# Editing a minibinder against an ArsR family transcriptional regulator

The target, an ArsR family transcriptional regulator: MAALEAHSARTGHSAGAGQNTRTGHSAGTTAPERAADDDTFWALEGLRSRTSDPGAVMMVGSVRTPKGYEARWQMAEQADDLFASDFADRAESLSALAHPVRLRIVQRILSDADTVQDLVATGEFGTSGQIYHHLRQLSSHGWLRAAGSGRYEVPAARVVPLLTILLGVDR

The starting minibinder: MEFEERRFKTYEEFEAWAEERFGVAFKGSPLFATMELSNVSPEYEYLYLTFRKNEDGSVTARSRARRRR

Backbone model:
Amino acid sequence: MAALEAHSARTGHSAGAGQNTRTGHSAGTTAPERAADDDTFWALEGLRSRTSDPGAVMMVGSVRTPKGYEARWQMAEQADDLFASDFADRAESLSALAHPVRLRIVQRILSDADTVQDLVATGEFGTSGQIYHHLRQLSSHGWLRAAGSGRYEVPAARVVPLLTILLGVDR
Amino acid sequence: MEFEERRFKTYEEFEAWAEERFGVAFKGSPLFATMELSNVSPEYEYLYLTFRKNEDGSVTARSRARRRR
């Protein structure tokens, strides 16, 4: 008897969260898309219908940063173009990110820091001179930009690409 | 805000226009992209930009933006 009640305790109401994110309110007139019904490969099916052999790679993201800035992004490039490119041309941009301190600085700037003094106050990054050196490396490759009054930010157009790189290095 | 549609002879012309107008730069030569961003640049608080590379190498783009107050 008790076992039957435990199995039926939930009505499975989790579906509401995923489907309720879209209001449907007049959004149909300005919204660029209707949700596709094929849920297994919805993004892949969209890409495949718009590309030809040998295919393409796409990044897709819809995020709100901890500071409340929104970035929705999709971008695709043909596989032929990627393979014909010189992969090494990306090395310096990747190297600017590939440092534990610089990654943590970027994370703080996305969430709760704006200035060198904010970063100094965390106690995590050393002196202001050391922090400034890291900020210069990030800025010279477009991962940060100056926002006036000594503030820095991740450019809005780099947020999803940055997160996509992080996602891609996980295995 | 109203959509502006433009066509560029090359991806490089589109990229230069987007960088000068909105402060967004794209490397490479994407087949297509769509973005909707807040806090885009000092001048713009919102940008919707979509574009595709046509078979002849030209780029068709549509944009809608809102300036900061």
């Amino acid at each position: 008897m008790a076992a039957l009640e435990a199995h039926s305790a939930r009505t499975g109401h989790s579906a509401g969260a995923g489907q309720n994110t879209r209001t449907g309110h007049s959004a149909g007139t300005t919204a660029p898309e209707r949700a596709a019904d094929d849920d297994t490969f919805w993004a892949l099916e969209g890409l495949r219908s718009r590309t030809s052999d040998p295919g393409a790679v796409m990044m897709v993201g819809s995020v709100r940063t901890p500071k409340g800035y929104e970035a929705r992004w999709q971008m695709a490039e043909q596989a032929d173009d990627l393979f014909a490119s010189d992969f090494a041309d990306r090395a310096e941009s990747l190297s600017a990110l590939a440092h534990p301190v610089r990654l943590r600085i970027v994370q703080r700037i996305l969430s709760d820091a704006d200035t060198v003094q904010d970063l100094v106050a965390t106690g995590e990054f050393g002196t202001s001179g050391q922090i400034y050196h890291h900020l210069r490396q990030l800025s010279s490759h477009g991962w940060l930009r100056a926002a006036g009054s000594g503030r820095y930010e991740v450019p809005a157009a780099r947020v999803v690409p940055l997160l996509t790189i992080l996602l891609g290095v996980d295995r | 805000m109203e959509f502006e549609e433009r066509r560029f002879k090359t991806y490089e012309e589109f990229e230069a226009w987007a960088e000068e107008r909105f402060g967004v730069a794209f490397k490479g030569s994407p087949l297509f992209a769509t973005m909707e961003l807040s806090n885009v640049s000092p001048e713009y608080e919102y940008l919707y930009l979509t574009f595709r590379k046509n078979e002849d190498g030209s780029v068709t783009a549509r944009s809608r933006a809102r300036r900061r107050r």

However plausible they seem, all structures and binding effects described here were computed, not measured.

## The end of the binder's second strand and its flanking loops

The first mutant combined two loop edits, S29Y and V40K. Binder S29 had only grazed target E77 and D81, while the backbone of V40 hydrogen-bonded to target R145. If these edits were made, the prediction ran, binding would be severely compromised. No reliable complex emerged. A lysine may have been repelled by R145, or a tyrosine may have been too bulky, but neither was tested alone. The starting design remained the parent, the best design so far.

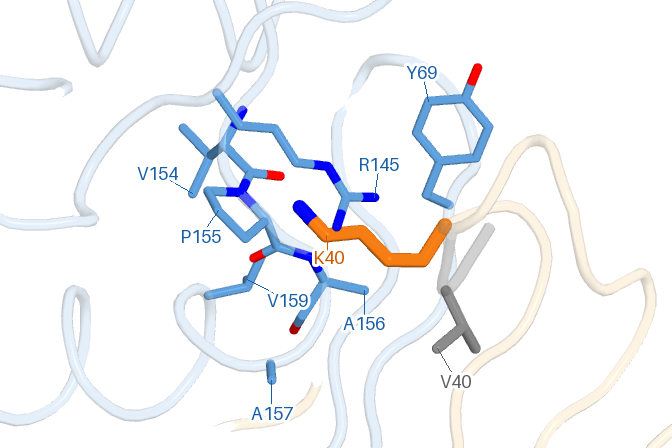
V40K laid onto the parent's pose near target Y69, R145 and A157, with the old side chain gray, the new one orange and target residues blue. These views use one predicted model apiece and draw its polar contacts as dashes; the text goes by what most predictions agree on, which may be fewer bonds.

L37E replaced a leucine in the binder's second strand that nestled against target A71, W73, A156 and A157. The change was predicted to hurt binding badly, and the mutant could not be placed with confidence. Those target residues formed a nonpolar patch, where a carboxylate would probably have shed water without finding a partner.

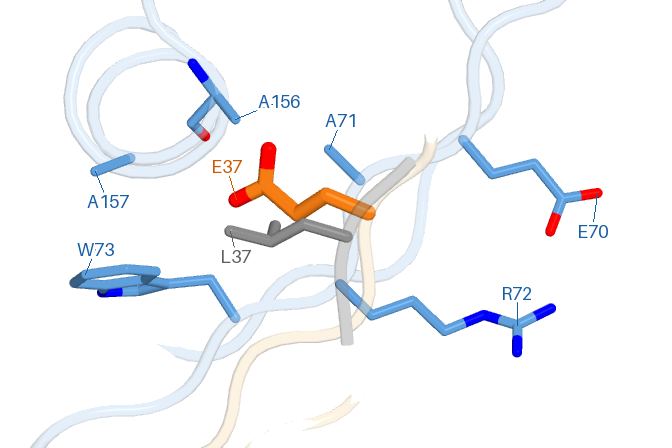
L37E among target A71, W73, A156 and A157.

The next mutant paired L37F, at the same patch, with E36M. Binder E36 had held target R72 through both a backbone hydrogen bond and a salt bridge. The verdict on this variant was weaker predicted binding. Its position on the target was uncertain. Phenylalanine may have been too large for the leucine's space, though the removal of E36's charge could not be ruled out as a cause.

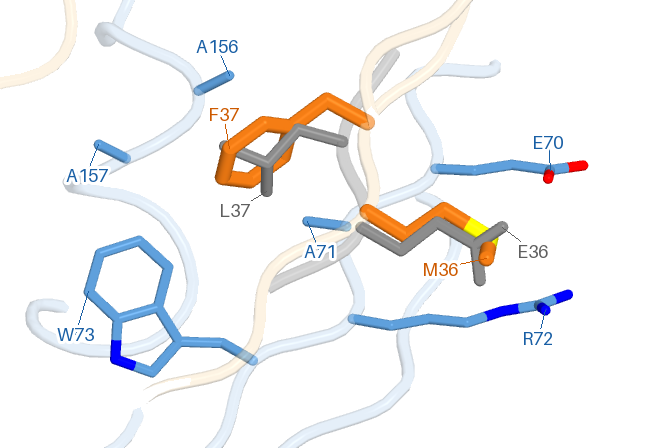
L37F and E36M beside target A71, R72 and W73.

E36Y changed only the glutamate facing target R72. Were this edit made, binding would probably be little affected. The tyrosine kept the backbone bond and lay against target E70 and R72, suggesting that the salt bridge was dispensable or that the ring's packing compensated for it. The parent was retained.

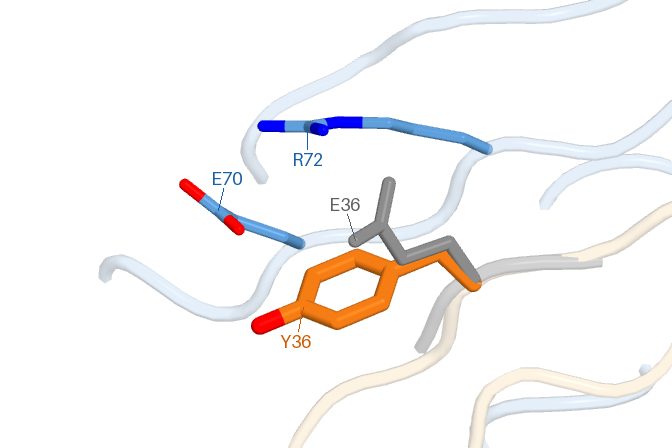
E36Y next to target E70 and R72.

S29N and M35I came together. Binder S29 had sat at the fringe of target E77 and D81, and M35, in the second strand, rested on target W73. The double change helped predicted binding, and this mutant became the parent. N29 touched D81 and hydrogen-bonded to it, while I35 stayed against W73. Asparagine's longer reach or isoleucine's preference for strands could each have contributed.

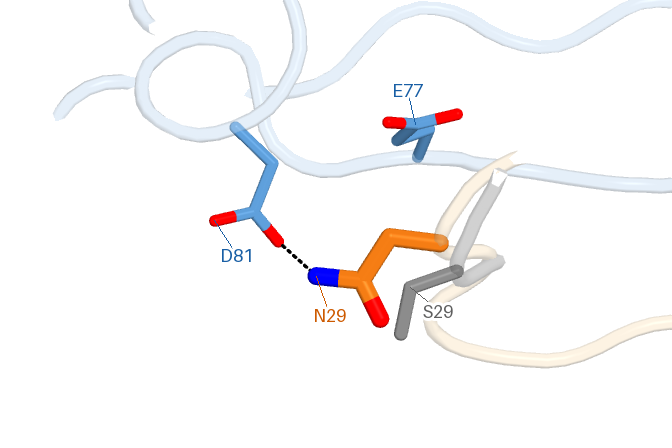
S29N near target E77 and D81.

## Loops and outlying positions

S41A removed a hydroxyl from a binder loop residue that only brushed target R145. This variant was expected to bind less well, and it was dropped. Alanine brushed R145 just as lightly, so the contacts did not explain the loss.

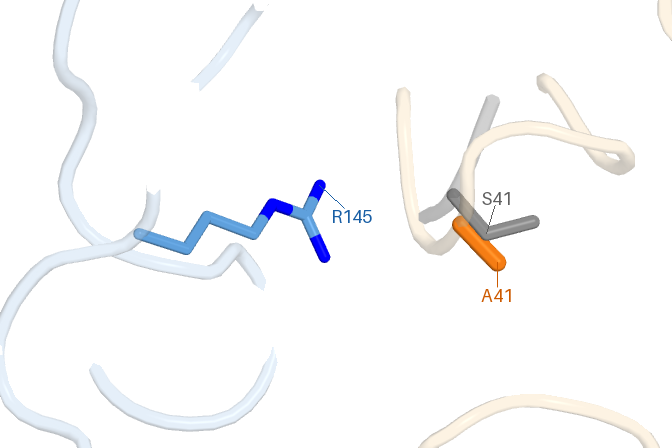
S41A beside target R145.

N39H was combined with R64K. In its loop, binder N39 had leaned on target Y69, hydrogen-bonded to target E153 and reached target R145 through its backbone. R64, in the binder's fourth strand, had no lasting contact with the target. If both edits were made, binding would probably be compromised. H39 kept only the Y69 contact, binder L37 lost touch with target W73, and K64 stayed out of the interface. The missing hydrogen bonds were a likely cause.

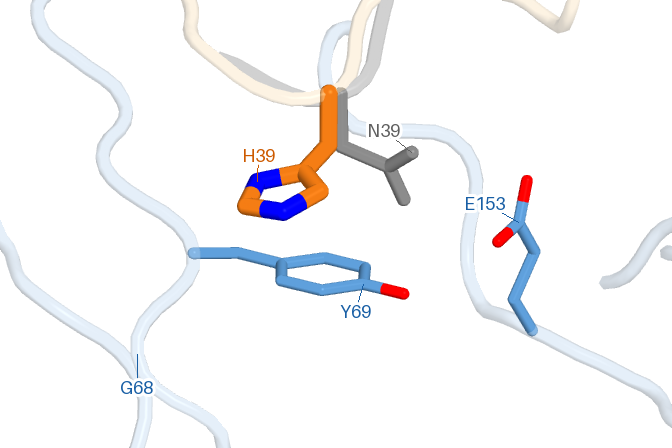
N39H with target G68, Y69 and E153.

E55P altered a binder loop position that did not engage the target. The change was computed to be about neutral for binding and was not carried forward. Proline made no contact either, and the loop apparently tolerated its restricted backbone.

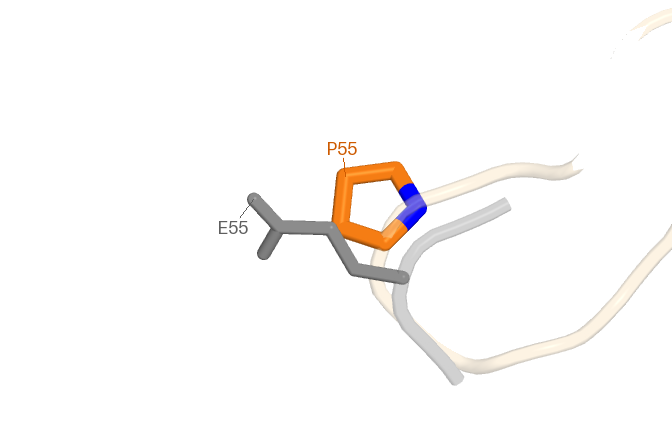
E55P, with no target residue close enough to be drawn.

N39H was then made alone, replacing the asparagine that met target Y69, R145 and E153. The variant came out as a weaker predicted binder than the parent. Again both hydrogen bonds disappeared, along with the contact between binder L37 and target W73. Histidine was thus enough to cause a loss in this parent, perhaps because its ring could not reproduce asparagine's bonding geometry.

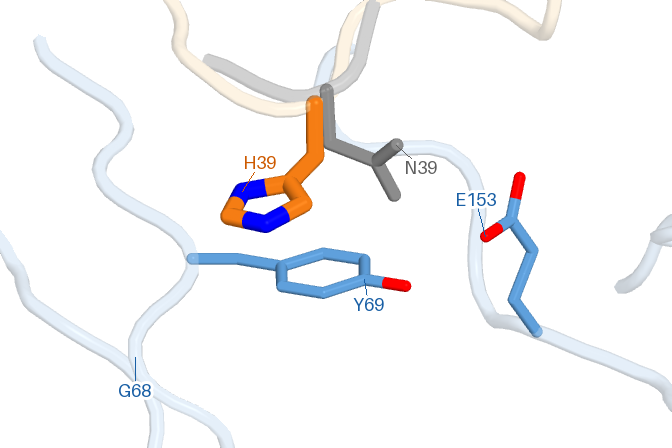
N39H as a single edit, near target Y69 and E153.

## Along the paired strands

One mutant carried F32D, A33D, I35W and E43D. Binder F32 had paired its backbone with target A76 and pressed against target R50, M58 and A76. Binder A33 and I35 lay on target M75 and W73 respectively, and loop residue E43 had no stable partner on the target. Had all four edits been made, binding would probably have been greatly compromised. No convincing bound arrangement was found. Two carboxylates on a largely nonpolar surface, plus a bulky tryptophan, plausibly disrupted the strand pairing, although the blame could not be divided.

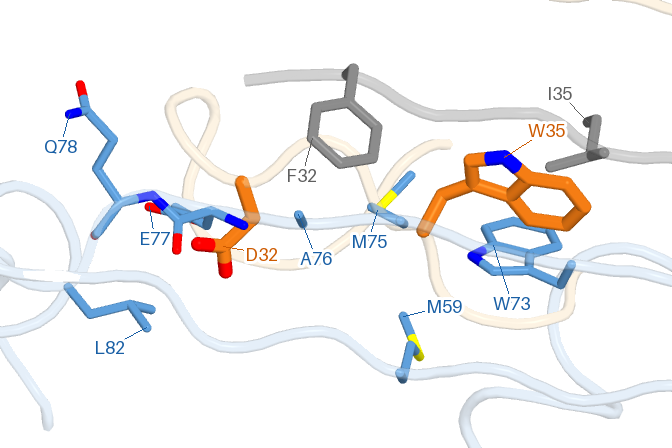
I35W and F32D laid onto the parent's pose, near target W73, M75 and A76.

Another combined F26L, A33G, S38T and N39H. Binder loop residue F26 had covered target W73 and M75, and A33 also met M75. At the strand's end, S38 touched target E70 and hydrogen-bonded to its backbone, while N39 engaged target Y69, R145 and E153. Together the changes helped modelled binding, and all four passed into the new parent.

L26 retained W73, G33 only skimmed target Q74 and M75, T38 kept the hydrogen bonds to E70, and H39 held only Y69. Binder L37 again left W73, but binder L31 gained target T51 and binder F51 gained M75. Smaller residues at 26 and 33 may have let the binder settle differently. No edit could be credited individually, and N39H, unfavorable alone, may simply have been outweighed.

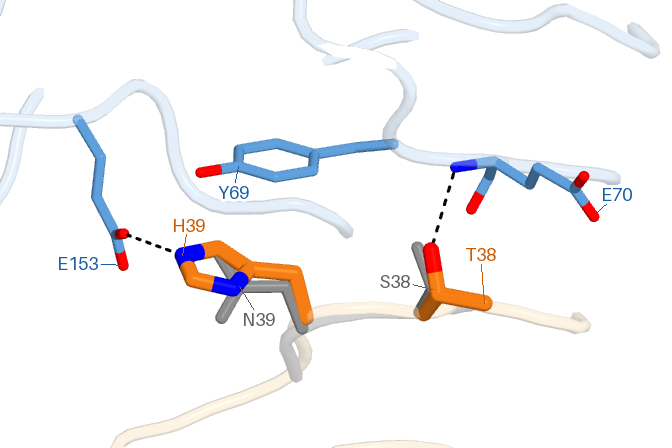
N39H and S38T beside target Y69, E70 and E153.

## Around the second strand: loop, helix and sheet

K27P replaced a binder loop lysine that had no persistent contact with the target. The upshot for this variant was tighter predicted binding, and it became the parent. P27 settled onto target W73 and M75, and the backbone of binder G23 gained a hydrogen bond to target R145. In exchange, binder L26 eased off W73 and N29 lost its hydrogen bond to target D81. Proline probably supplied a compact nonpolar surface while stiffening the loop.

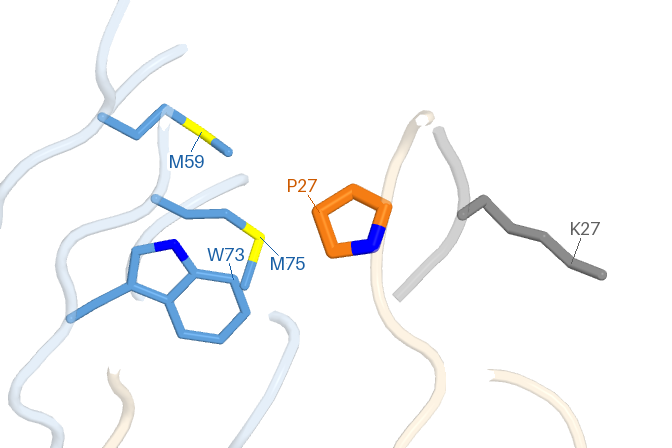
K27P with target M59, W73 and M75.

E15N, R52T and S63T fell in the binder's helix, third strand and fourth strand, all at positions without sustained target contact. If these edits were made, binding would probably be improved, and so the parent took on all three. The new residues also stayed clear of the target, and binder F32 lost its contact with target M58, so the contacts did not account for the gain. Threonine's preference for strands might have steadied the binder's sheet.

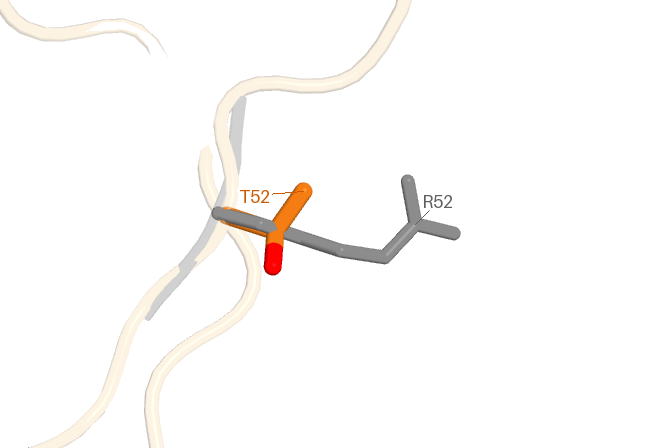
R52T, with no target residue near enough to show.

L26A, N29D and K53L were tried together. Binder L26 had lightly touched target W73 and M75, the N29 backbone hydrogen-bonded to target E77, and K53, in the third strand, just reached target D81. The combination hurt predicted binding severely. D29 kept the backbone bond but brought its negative charge close to E77 and D81. A26 met M75 and binder F32 regained target M58, while P27 lost W73 and M75 and G23 lost target R145. Charge repulsion and a displaced loop were both plausible causes.

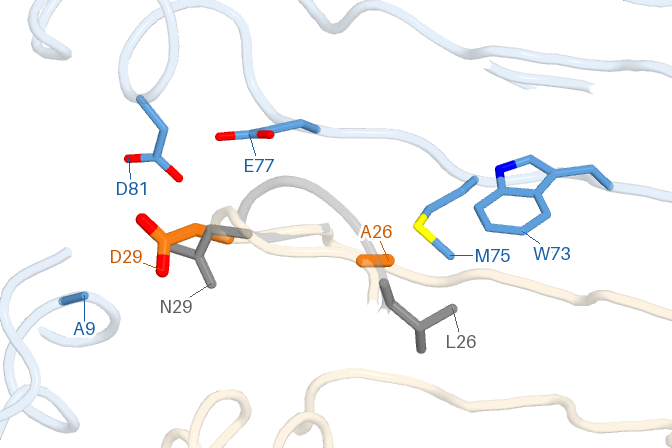
N29D and L26A near target W73, M75, E77 and D81, with the parent laid onto the mutant's pose.

F51A removed a ring in the binder's third strand that rested against target M75. This variant was predicted to bind far more weakly, and no dependable placement was obtained. Alanine probably left a hollow beside M75 and may also have loosened the binder's own core.

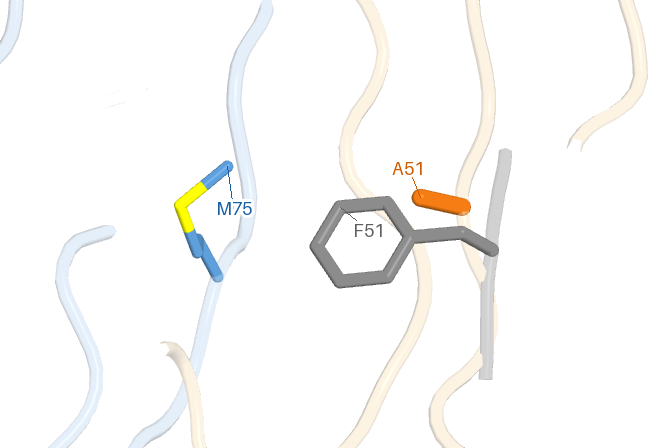
F51A laid onto the parent's pose, beside target M75.

L26N was paired with T34A. Binder L26 had lain at the edge of target W73 and M75, and T34 shared a backbone hydrogen bond with target Q74. With these edits, binding would probably have been heavily compromised. A34 kept the backbone bond, N26 met M75, and binder N29 and F32 recovered target D81 and M58 respectively. Yet P27 again left W73 and M75, and G23 released target R145. Both mutants that replaced L26 showed these losses, suggesting that leucine positioned the loop, though alanine's weaker strand preference could also have mattered.

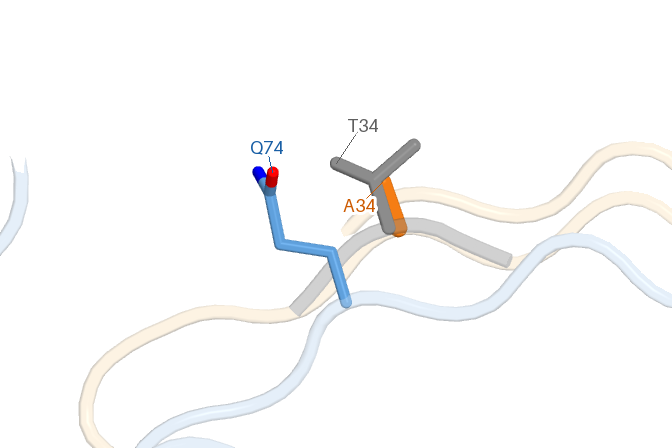
T34A opposite target Q74.

## The interface as a whole

The best design was the parent formed by adding E15N, R52T and S63T to the earlier S29N, M35I, F26L, A33G, S38T, N39H and K27P. Its interface was modelled with confidence, and it was predicted to bind far better than the starting design.

Its sequence: MEFEERRFKTYEEFNAWAEERFGVALPGNPLFGTIELTHVSPEYEYLYLTFTKNEDGSVTARTRARRRR

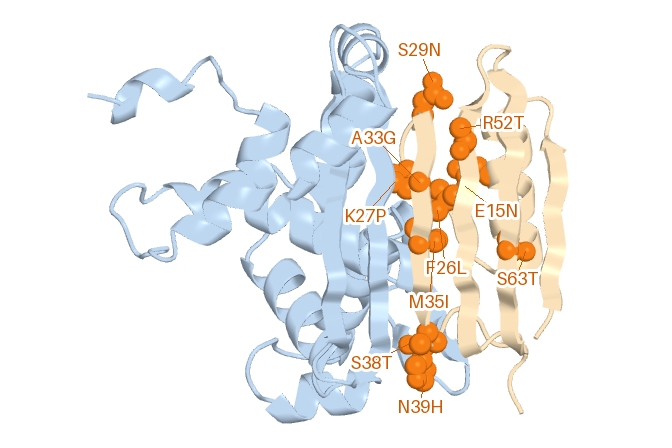
The final complex, with the target pale blue, the binder pale orange and side chains that differ from the start as orange spheres.

The predictions favored a binder strand, residues 31 to 38, whose backbone paired with target A76, Q74, R72 and E70. Along it they favored nonpolar side chains: L31 against target T51, F32 against R50 and A76, I35 against W73, and L37 against A71, A156 and A157. Binder position 36 accepted either glutamate or tyrosine.

Beside that strand, they favored covering target W73 and M75, with proline at binder position 27, a large nonpolar ring at 51 and probably leucine at 26 to support the loop. The backbones of binder G23 and V40 held target R145. Serine was preferred to alanine at binder position 41, and asparagine to histidine at 39 when compared directly, even though the best design carried histidine.

The predictions disfavored a negative charge at binder position 37 and the loss of the ring at 51. On the less direct evidence of combined edits, they also argued against aspartate at 32 or 33, an acid at 29 facing target E77 and D81, and lysine at 40 near target R145.